Designing an antibody Fv against an EthD domain-containing protein

The site on this EthD domain-containing protein from Actinomycetes posed a problem of mixed chemistry. Along a helix and the neighbouring loops, phenylalanine, methionine and alanine lay among lysines, aspartates and polar backbone groups. A binder had to cover the nonpolar surface without stranding the charges away from water.

Target sequence: MAKGILLVESHPSSPERDAEFNEWYETVHMPEVLALDGFVSARRFRPVRPGEPYVAVYDIEADDVTAAAKGVFAAAKSGGFNMSDSMQFDPPPAMRILELTAEQSAP

Starting Fv: VH: QVQLVQSGAEVKKPGASVKVSCKASGYTSTNVIIHWVRQAPGQGLEWMGETFVIFGILTYNEKFKGKATMTRDTSTSTAYMELSSLRSEDTAVYYCTIVFGKKVRVEYWGQGTLVTVSS VL: DIVMTQTPLSLSVTPGQPASISCRSSQSLEDLYGFNTFEWYLQKPGQSPKLLIYKISNRYSGVPDRFSGSGSGTDFTLKISRVEAEDVGVYYCFQSNLYSGTFGQGTKLEIK

Folding the sequences together gives this model.
């Protein structure tokens, strides 16, 4: 069993749709991603600088982290997500798959 | 209502190139998959490739890598398939399709574009 | 590369009788993360192909309930409980995943 993350950077489709985008993301999209095999938890971050993206970090535990993360693409292709046009798709969200190499906690 | 309108029939000589267009109207989502499929006269369907628009991912049938190029113009909602170095074996009807929808799949096919390659 | 093999390649059926078309994949289409999809299409004479069944067994909008799909692993079946004249055409199975897509050779259905 390996550990990793899917890191997703995304923007609202326009500034006036920011609230709609965040509500959909946190109440609809994140739960749907977390229902996929290998996804165990997630955190989401608002940018502190104007113009930067929101960031979602999905924790993955699976024998093959890359395959589990690519399950997001498979689910999207099969119509398994309730997507919203309040998220910008041109350019598309930026995604990175990362494997855990070290983990430490402060005392 | 969604419509896919493809460019008209083309006659080409061997060695030329052709660019088939597929204009979509009547939908507002970028969460679509675009497929290109060809059918030679009297033959079956052959999958050429797809564009997964939401993630910007292009996947080609290995047979067509280096021969086919899929592109898209978002400002006109038009997809393109360009074939280079045409041979008589490339004579076929070329179809575009779009697939979208959440729980209920929605799929539309263009009317097809006949490309004839003859010397 | 996944090869999709249909049987029979040609089928002649008396109206009102059942018909069955098989499609076999060269590799199992079962996967943990749902990469593979499976569809059935009908191409009537002179027309573009039309989707009949998606995700193995879901009827597309407007498809009569006499059409049904089933299967798993490498073996998939399209059944028509009572063939009608409008069902004439060529039936194709299709699979796709994140890396490729493949049609079967087609099965021509004719009325006897």
């Amino acid at each position: 069993m390996a550990k990793g993350i899917l890191l997703v950077e995304s923007h609202p489709s326009s500034p006036e749709r920011d609230a709609e985008f965040n509500e959909w993301y946190e109440t609809v999209h994140m739960p749907e991603v977390l229902a996929l095999d290998g996804f165990v938890s997630a955190r989401r971050f608002r940018p502190v600088r104007p113009g930067e993206p929101y960031v979602a970090v999905y924790d993955i535990e699976a024998d093959d982290v890359t395959a589990a993360a690519k399950g997001v693409f498979a689910a999207a292709k099969s119509g398994g997500f309730n997507m919203s046009d309040s998220m910008q798709f041109d350019p598309p969200p930026a995604m990175r798959i990362l494997e855990l190499t070290a983990e430490q906690s402060a005392p | 209502q969604v419509q896919l309108v493809q460019s008209g029939a083309e006659v080409k000589k061997p060695g030329a190139s052709v660019k088939v267009s597929c204009k979509a109207s009547g939908y507002t989502s970028t969460n679509v998959i675009i497929h290109w499929v060809r059918q030679a006269p009297g033959q079956g369907l052959e999958w050429m490739g797809e564009t997964f628009v939401i993630f910007g991912i292009l996947t080609y049938n290995e047979k067509f890598k280096g021969k086919a190029t899929m592109t898209r113009d978002t400002s006109t909602s038009t997809a393109y398939m360009e074939l280079s170095s045409l041979r008589s074996e490339d004579t076929a009807v070329y179809y575009c399709t779009i697939v979208f929808g959440k729980k209920v799949r929605v799929e539309y096919w263009g009317q097809g574009t006949l490309v004839t390659v003859s010397s | 590369d996944i090869v999709m093999t249909q049987t029979p390649l040609s089928l002649s059926v008396t109206p009102g009788q059942p018909a069955s078309i098989s499609c076999r994949s060269s590799q199992s289409l079962e996967d943990l993360y749902g990469f593979n999809t499976f569809e059935w299409y009908l191409q009537k004479p002179g027309q573009s192909p039309k989707l009949l069944i998606y995700k193995i067994s879901n009827r597309y909008s407007g498809v009569p309930d006499r059409f049904s799909g089933s299967g798993s692993g490498t073996d998939f079946t399209l059944k028509i409980s009572r063939v009608e004249a409008e069902d004439v055409g060529v039936y194709y199975c299709f699979q796709s995943n994140l890396y490729s897509g493949t049609f079967g050779q087609g099965t021509k259905l004719e009325i006897k």

HC and LC mark the binder's heavy and light chains, and residues without either label belong to the target. Numbering runs sequentially along each chain. All structures and effects on binding were computed by a structure prediction model, and none was measured.

In the starting design, HC E50 formed a salt bridge with K77, and HC I33 lay against the same lysine. HC F52, HC I54 and HC F55 of CDR-H2 covered a patch formed by F73, A76, M83, F89 and M95, while the light chain followed the helix from A67 to S78. This design was the first running best, and a script made each trial from the running best of the moment.

Trial 1. LC Y33K/L98P yielded a binder predicted to grip the target less firmly than the running best. LC Y33 in CDR-L1 had rested against D37, A67 and A68, and LC L98 in CDR-L3 against F73. The variant could not be placed reliably, so its contacts were unknown. Lysine lacks a flat ring and proline constrains the backbone, so either might have been responsible.

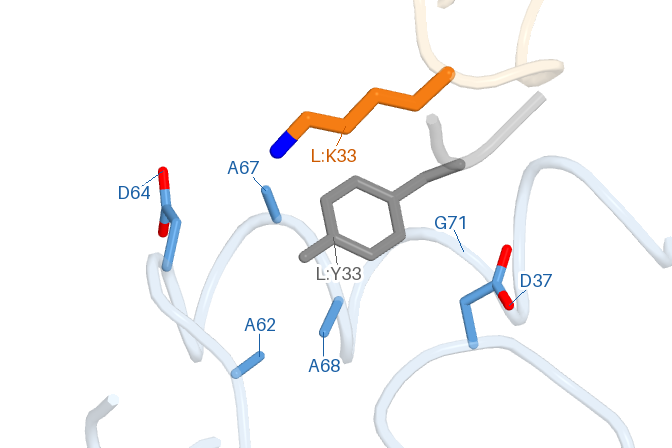
LC Y33K near D37, A67 and A68, with the variant laid onto the earlier pose, the old side chain gray, the new one orange and target residues blue. Each close-up shows one of several predicted models, with close polar atoms joined by dashes; the text follows the consensus of the predictions, so the two can differ.

Trial 2. LC L32Y/K55Q was predicted to make the Fv bind worse. LC L32 in CDR-L1 had only grazed D37, whereas LC K55 in CDR-L2 had leaned on S78 and hydrogen-bonded to its backbone. Glutamine is shorter and uncharged, and might have served that backbone less well. With no trustworthy pose, however, its effect could not be separated from that of the bulkier tyrosine.

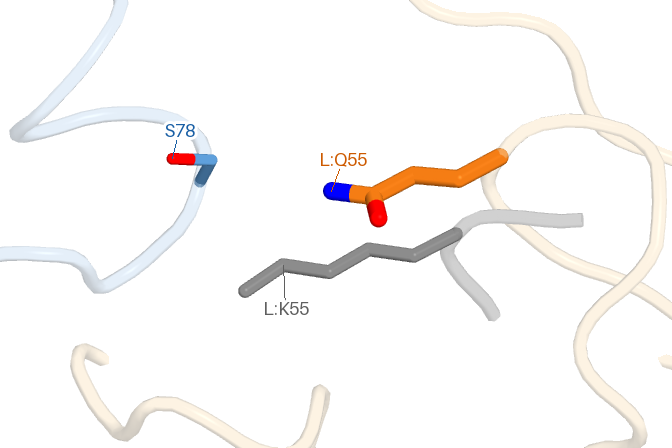
LC K55Q beside target S78.

Trial 3. Carrying LC Y33S alone, the binder was expected to attach less firmly. Again the model settled on no dependable arrangement. Serine kept a hydroxyl but gave up the ring that had reached D37, A67 and A68, which suggested that a small polar group could not replace that surface.

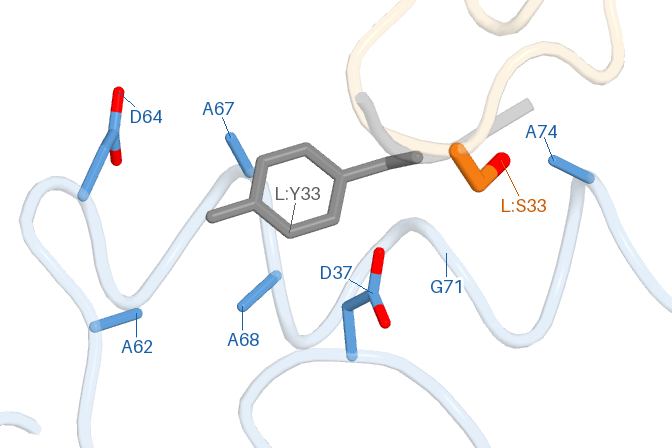
LC Y33S with target D37, A67 and A68.

Trial 4. HC F52L/F55L gave a predicted grip about as firm as that of the running best, which stayed in place. In CDR-H2, HC L55 preserved the phenylalanine's contacts with F73, A76 and M95, while HC L52 kept A76 but lost F73 and K77. Elsewhere, LC S96 gained a hydrogen bond to K77 and LC L98 reached A74, perhaps compensating. Nonpolar side chains apparently sufficed here without being aromatic.

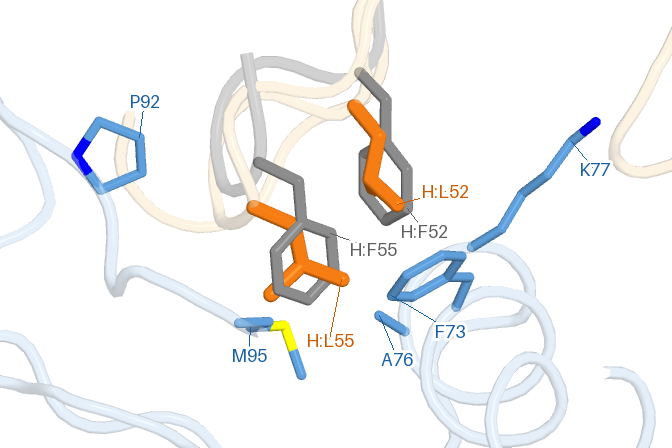
HC F52L/F55L among target F73, A76, K77 and M95.

Trial 5. HC T30P with LC F38L made the Fv bind better in the model, and the pair was carried forward. HC P30 in CDR-H1 lay against F89, as the threonine had, and LC position 38 made no lasting target contact in either form. Proline might have stiffened the loop while offering F89 a nonpolar ring, but the contacts did not explain the gain or assign it to either mutation.

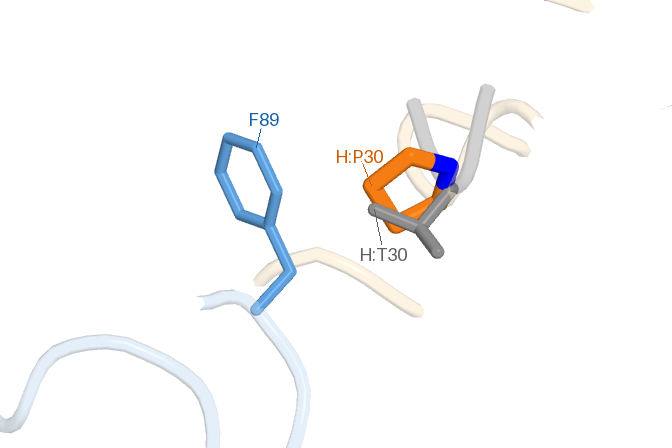
HC T30P beside target F89.

Trial 6. With HC P30T and LC L32S, the binder was predicted to attach less firmly. The restored threonine still met F89, and LC S32 brushed D37 much as leucine had. HC K102 gained a hydrogen bond to N82 and LC Y99 reached K70, but the backbone bond from LC N97 to K77 disappeared. The result was consistent with a useful proline, although the serine could also have caused the loss.

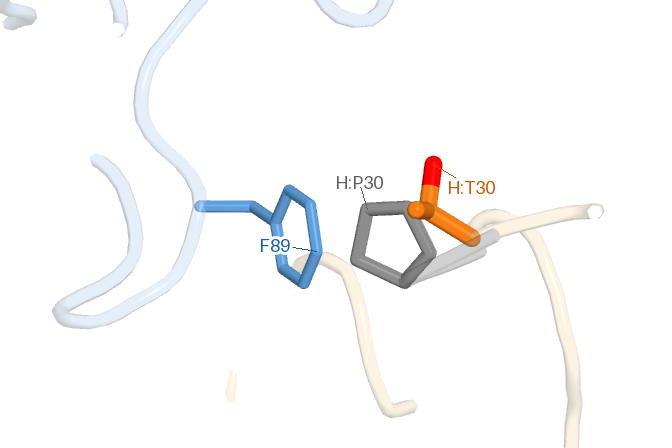
HC P30T next to target F89.

Trial 7. LC Y33F produced a binder with a weaker computed grip than the running best. Phenylalanine stayed against A67 and A68 but no longer reached D37. Since only the hydroxyl had been removed, this result and the serine variant together suggested that the position used both parts of tyrosine: a ring for the alanines and a polar tip near the aspartate.

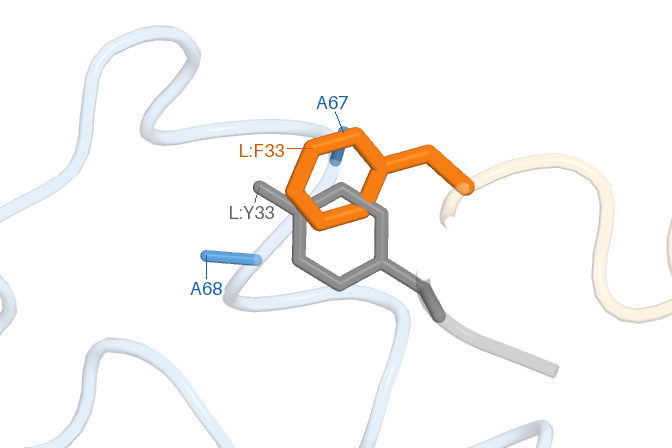
LC Y33F with target A67 and A68, the earlier binder laid onto the new pose.

Trial 8. HC S29Y improved predicted binding and joined the running best. The serine in CDR-H1 had made no persistent contact, whereas tyrosine reached far enough to touch F81 and M83 lightly. The backbone bond from LC N97 to K77 was lost, so that bond was evidently dispensable. The ring probably helped by extending the interface toward a nonpolar stretch of loop, though such light contact was only a partial explanation.

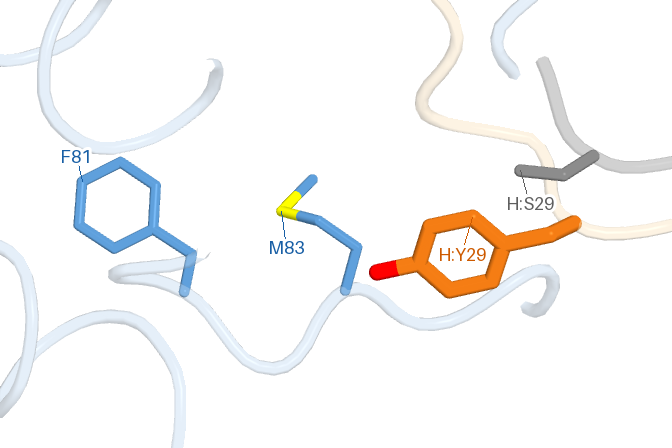
HC S29Y near target F81 and M83.

Trial 9. Bearing HC I33L/K103Q, the Fv was expected to attach less firmly. Leucine in CDR-H1 maintained the isoleucine's contact with K77. In CDR-H3, HC K103 had lain against G79, which glutamine merely skimmed. The shorter side chain might have covered the glycine less well, but the altered branching at HC position 33 could also have contributed.

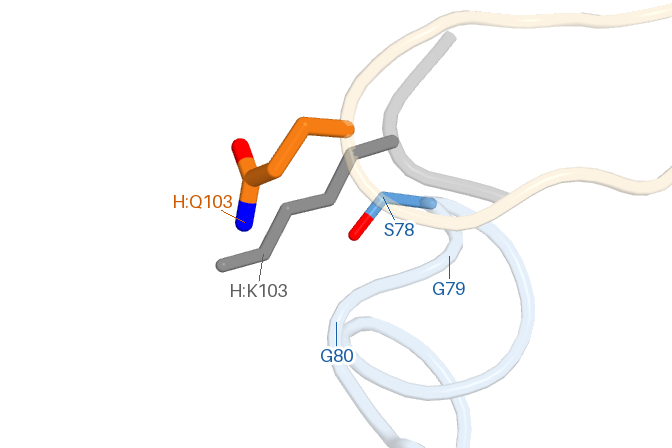
HC K103Q beside target S78, G79 and G80.

Trial 10. HC F100W with LC K55L yielded a far weaker predicted grip. HC F100 in CDR-H3 had just reached K77, and the larger tryptophan held no steady contact. LC L55 still met S78 but, lacking a side-chain donor, lost the hydrogen bond to its backbone. HC N31 also lost its bond to the A76 backbone. New bonds from LC S96 and LC N97 to K77 did not make up for these changes, and neither mutation was tested alone.

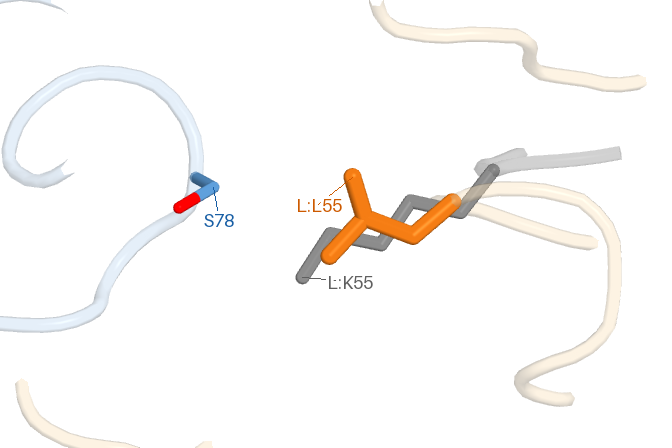
LC K55L against target S78.

Trial 11. HC G101A with LC N97S made the Fv bind better by prediction, and both were retained. The CDR-H3 glycine had only skirted A76, K77 and G79, whereas alanine settled against K77, plausibly adding nonpolar cover and restraining the loop. LC position 97 in CDR-L3 remained at the fringe of K77. Farther away, HC Y29 now lay along S84 and D85 and hydrogen-bonded to the S84 backbone, while HC N31 released A76 and M83 and HC F52 left F73. The gain belonged to the pair and might have come from this wider adjustment.

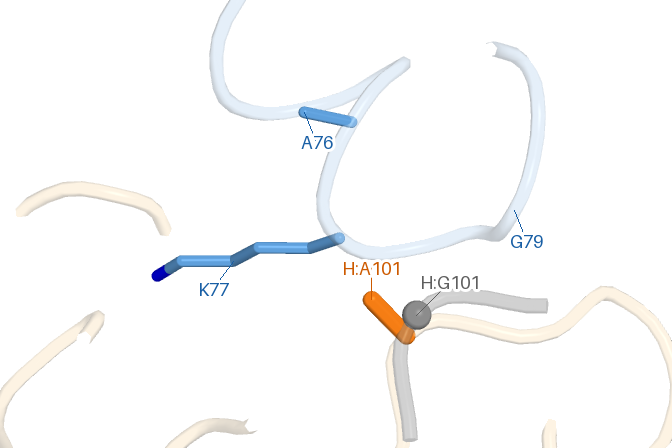
HC G101A with target A76, K77 and G79.

Trial 12. Carrying HC K103Q alone, the binder was predicted to attach less firmly. Lysine had covered G79 while its backbone hydrogen-bonded to that of S78. Glutamine lost the bond and only grazed G79 and G80. HC Y29 also left S84 and D85, as HC N31 returned to A76 and M83. Because glutamine has the same backbone groups, the lysine side chain probably helped to position the loop.

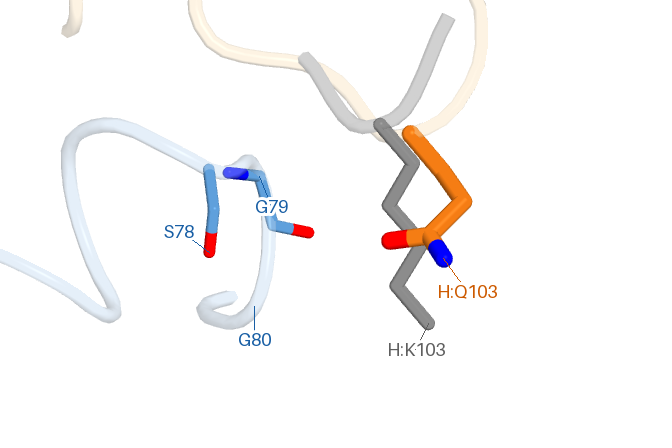
HC K103Q near target S78, G79 and G80.

Trial 13. HC F55Y with LC L32S gave a much looser modelled grip than the running best. HC F55 had touched A76, M83, P93 and M95. Tyrosine kept A76 and M95 but exchanged the others for F73, and HC Y29 again lost S84 and D85. A hydroxyl might have been costly in a nonpolar patch that had accepted leucine. However, LC S32, which newly brushed D37, had also appeared in an earlier losing pair.

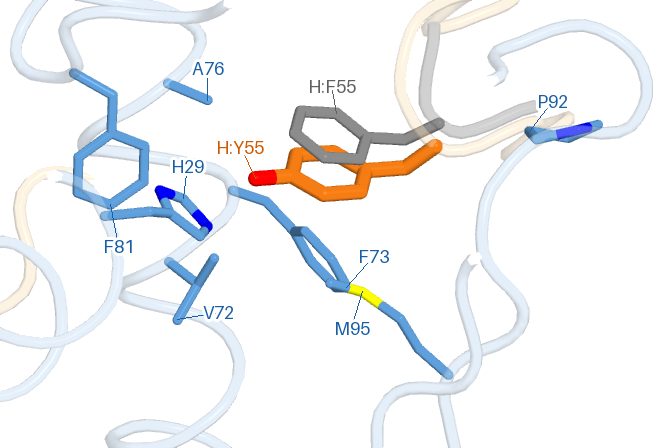
HC F55Y among target F73, A76, P92 and M95.

Trial 14. HC P30S/I54D made predicted binding far worse. Serine lost the proline's contact with F89 and only glanced off M83 and S84. In CDR-H2, aspartate stayed against F89 but gave up the isoleucine's contact with M83, and HC Y29 withdrew from S84 and D85. Polar groups, especially a carboxylate that is expensive to strip of water, seemed poorly matched to this hydrophobic surface.

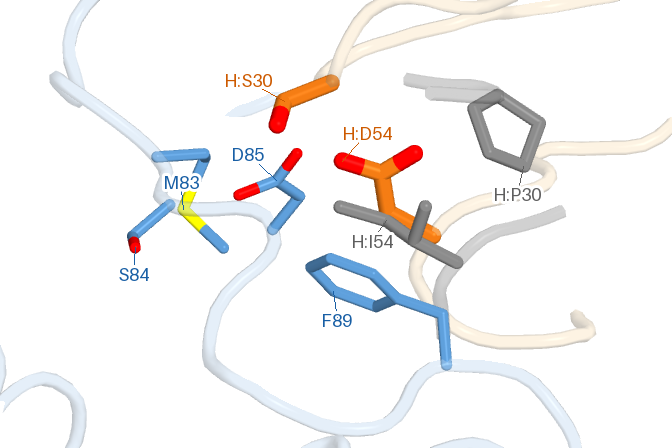
HC P30S/I54D with target M83, S84, D85 and F89.

Trial 15. With HC I54L and LC F35Y, the Fv was expected to attach much less firmly. Leucine preserved the contacts with M83 and F89. In CDR-L1, LC F35 had lain over G71 and A74, but tyrosine shifted along the helix to A74, K77 and S78. HC Y29 once more lost S84 and D85. The hydroxyl might have displaced the ring from a flat, nonpolar seat, though an effect of leucine's shape could not be excluded.

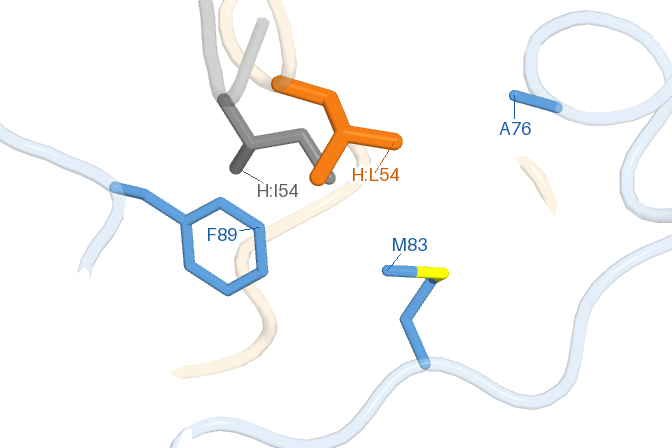
HC I54L beside target A76, M83 and F89.

Trial 16. HC F52D/K102L yielded a binder predicted to grip far less firmly. HC F52 had covered A76 and K77, while HC K102 in CDR-H3 had lightly touched K77, S78 and G79. No credible pose emerged. Aspartate might seem a natural partner for K77, but it removed nonpolar bulk and added negative charge near HC E50, which already paired with that lysine. Its share of the loss remained uncertain.

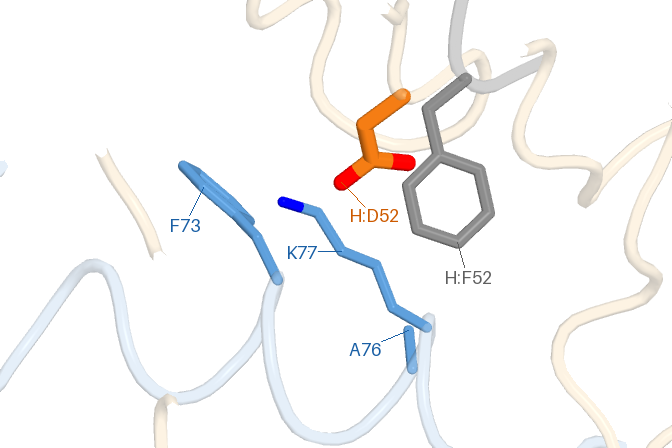
HC F52D near target F73, A76 and K77.

Trial 17. HC G56F with LC L98F made the Fv bind far worse in the model. The new CDR-H2 phenylalanine lay against P92, which glycine had scarcely reached. LC L98 had fitted among K70, F73 and A74, but its replacement kept only F73, and HC Y29 lost S84 and D85. Either a poorly fitting ring or the loss of glycine's flexibility might have shifted the binder. The HC Y29 contacts had vanished after several unrelated mutations, so they appeared sensitive to the overall pose.

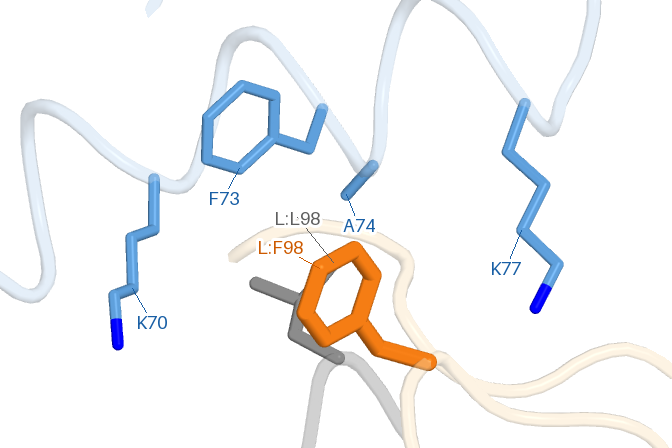
LC L98F among target K70, F73, A74 and K77.

The best design overall came from trial 11 and carried HC S29Y/T30P/G101A and LC F38L/N97S. Its interface was modelled with confidence, and it was predicted to bind far better than the starting Fv.

Final Fv: VH: QVQLVQSGAEVKKPGASVKVSCKASGYTYPNVIIHWVRQAPGQGLEWMGETFVIFGILTYNEKFKGKATMTRDTSTSTAYMELSSLRSEDTAVYYCTIVFAKKVRVEYWGQGTLVTVSS VL: DIVMTQTPLSLSVTPGQPASISCRSSQSLEDLYGFNTLEWYLQKPGQSPKLLIYKISNRYSGVPDRFSGSGSGTDFTLKISRVEAEDVGVYYCFQSSLYSGTFGQGTKLEIK

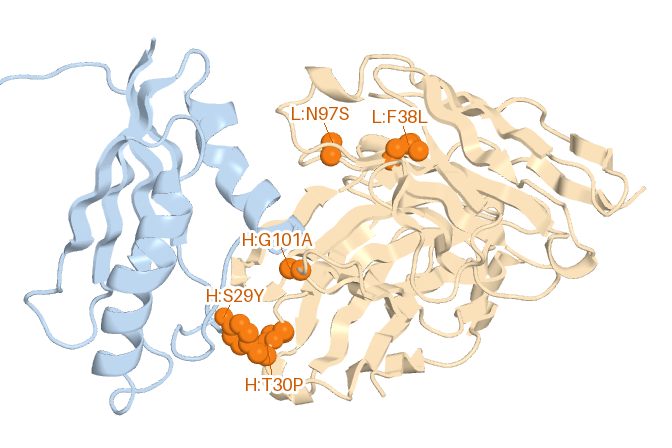
The whole final complex, with the target pale blue, the binder pale orange and the side chains that differ from the start shown as orange spheres.

The predictions favored a binder that surrounded K77, with a carboxylate at HC E50 and nonpolar cover from HC I33, HC F52 and HC A101. They favored hydrophobic side chains over A76, M83, F89 and M95, supplied by HC P30, HC I54 and HC F55, and leucine was tolerated at HC positions 52 and 55 together. Along the helix, the best design placed LC F35 over G71 and A74, and LC L98 among K70, F73 and A74. The clearest preferences, each shown by a single mutation, were tyrosine at HC position 29 by the M83–D85 loop, lysine at HC position 103 by S78 and G79, and tyrosine at LC position 33 by A67.

The predictions argued against trimming LC Y33 or replacing HC K103 with glutamine. With less certainty, because the mutations came in pairs, they also disfavored aspartates in the hydrophobic part of CDR-H2, added hydroxyls on HC F55 or LC F35, larger rings at HC positions 56 and 100 or LC position 98, and replacement of LC L32 or LC K55.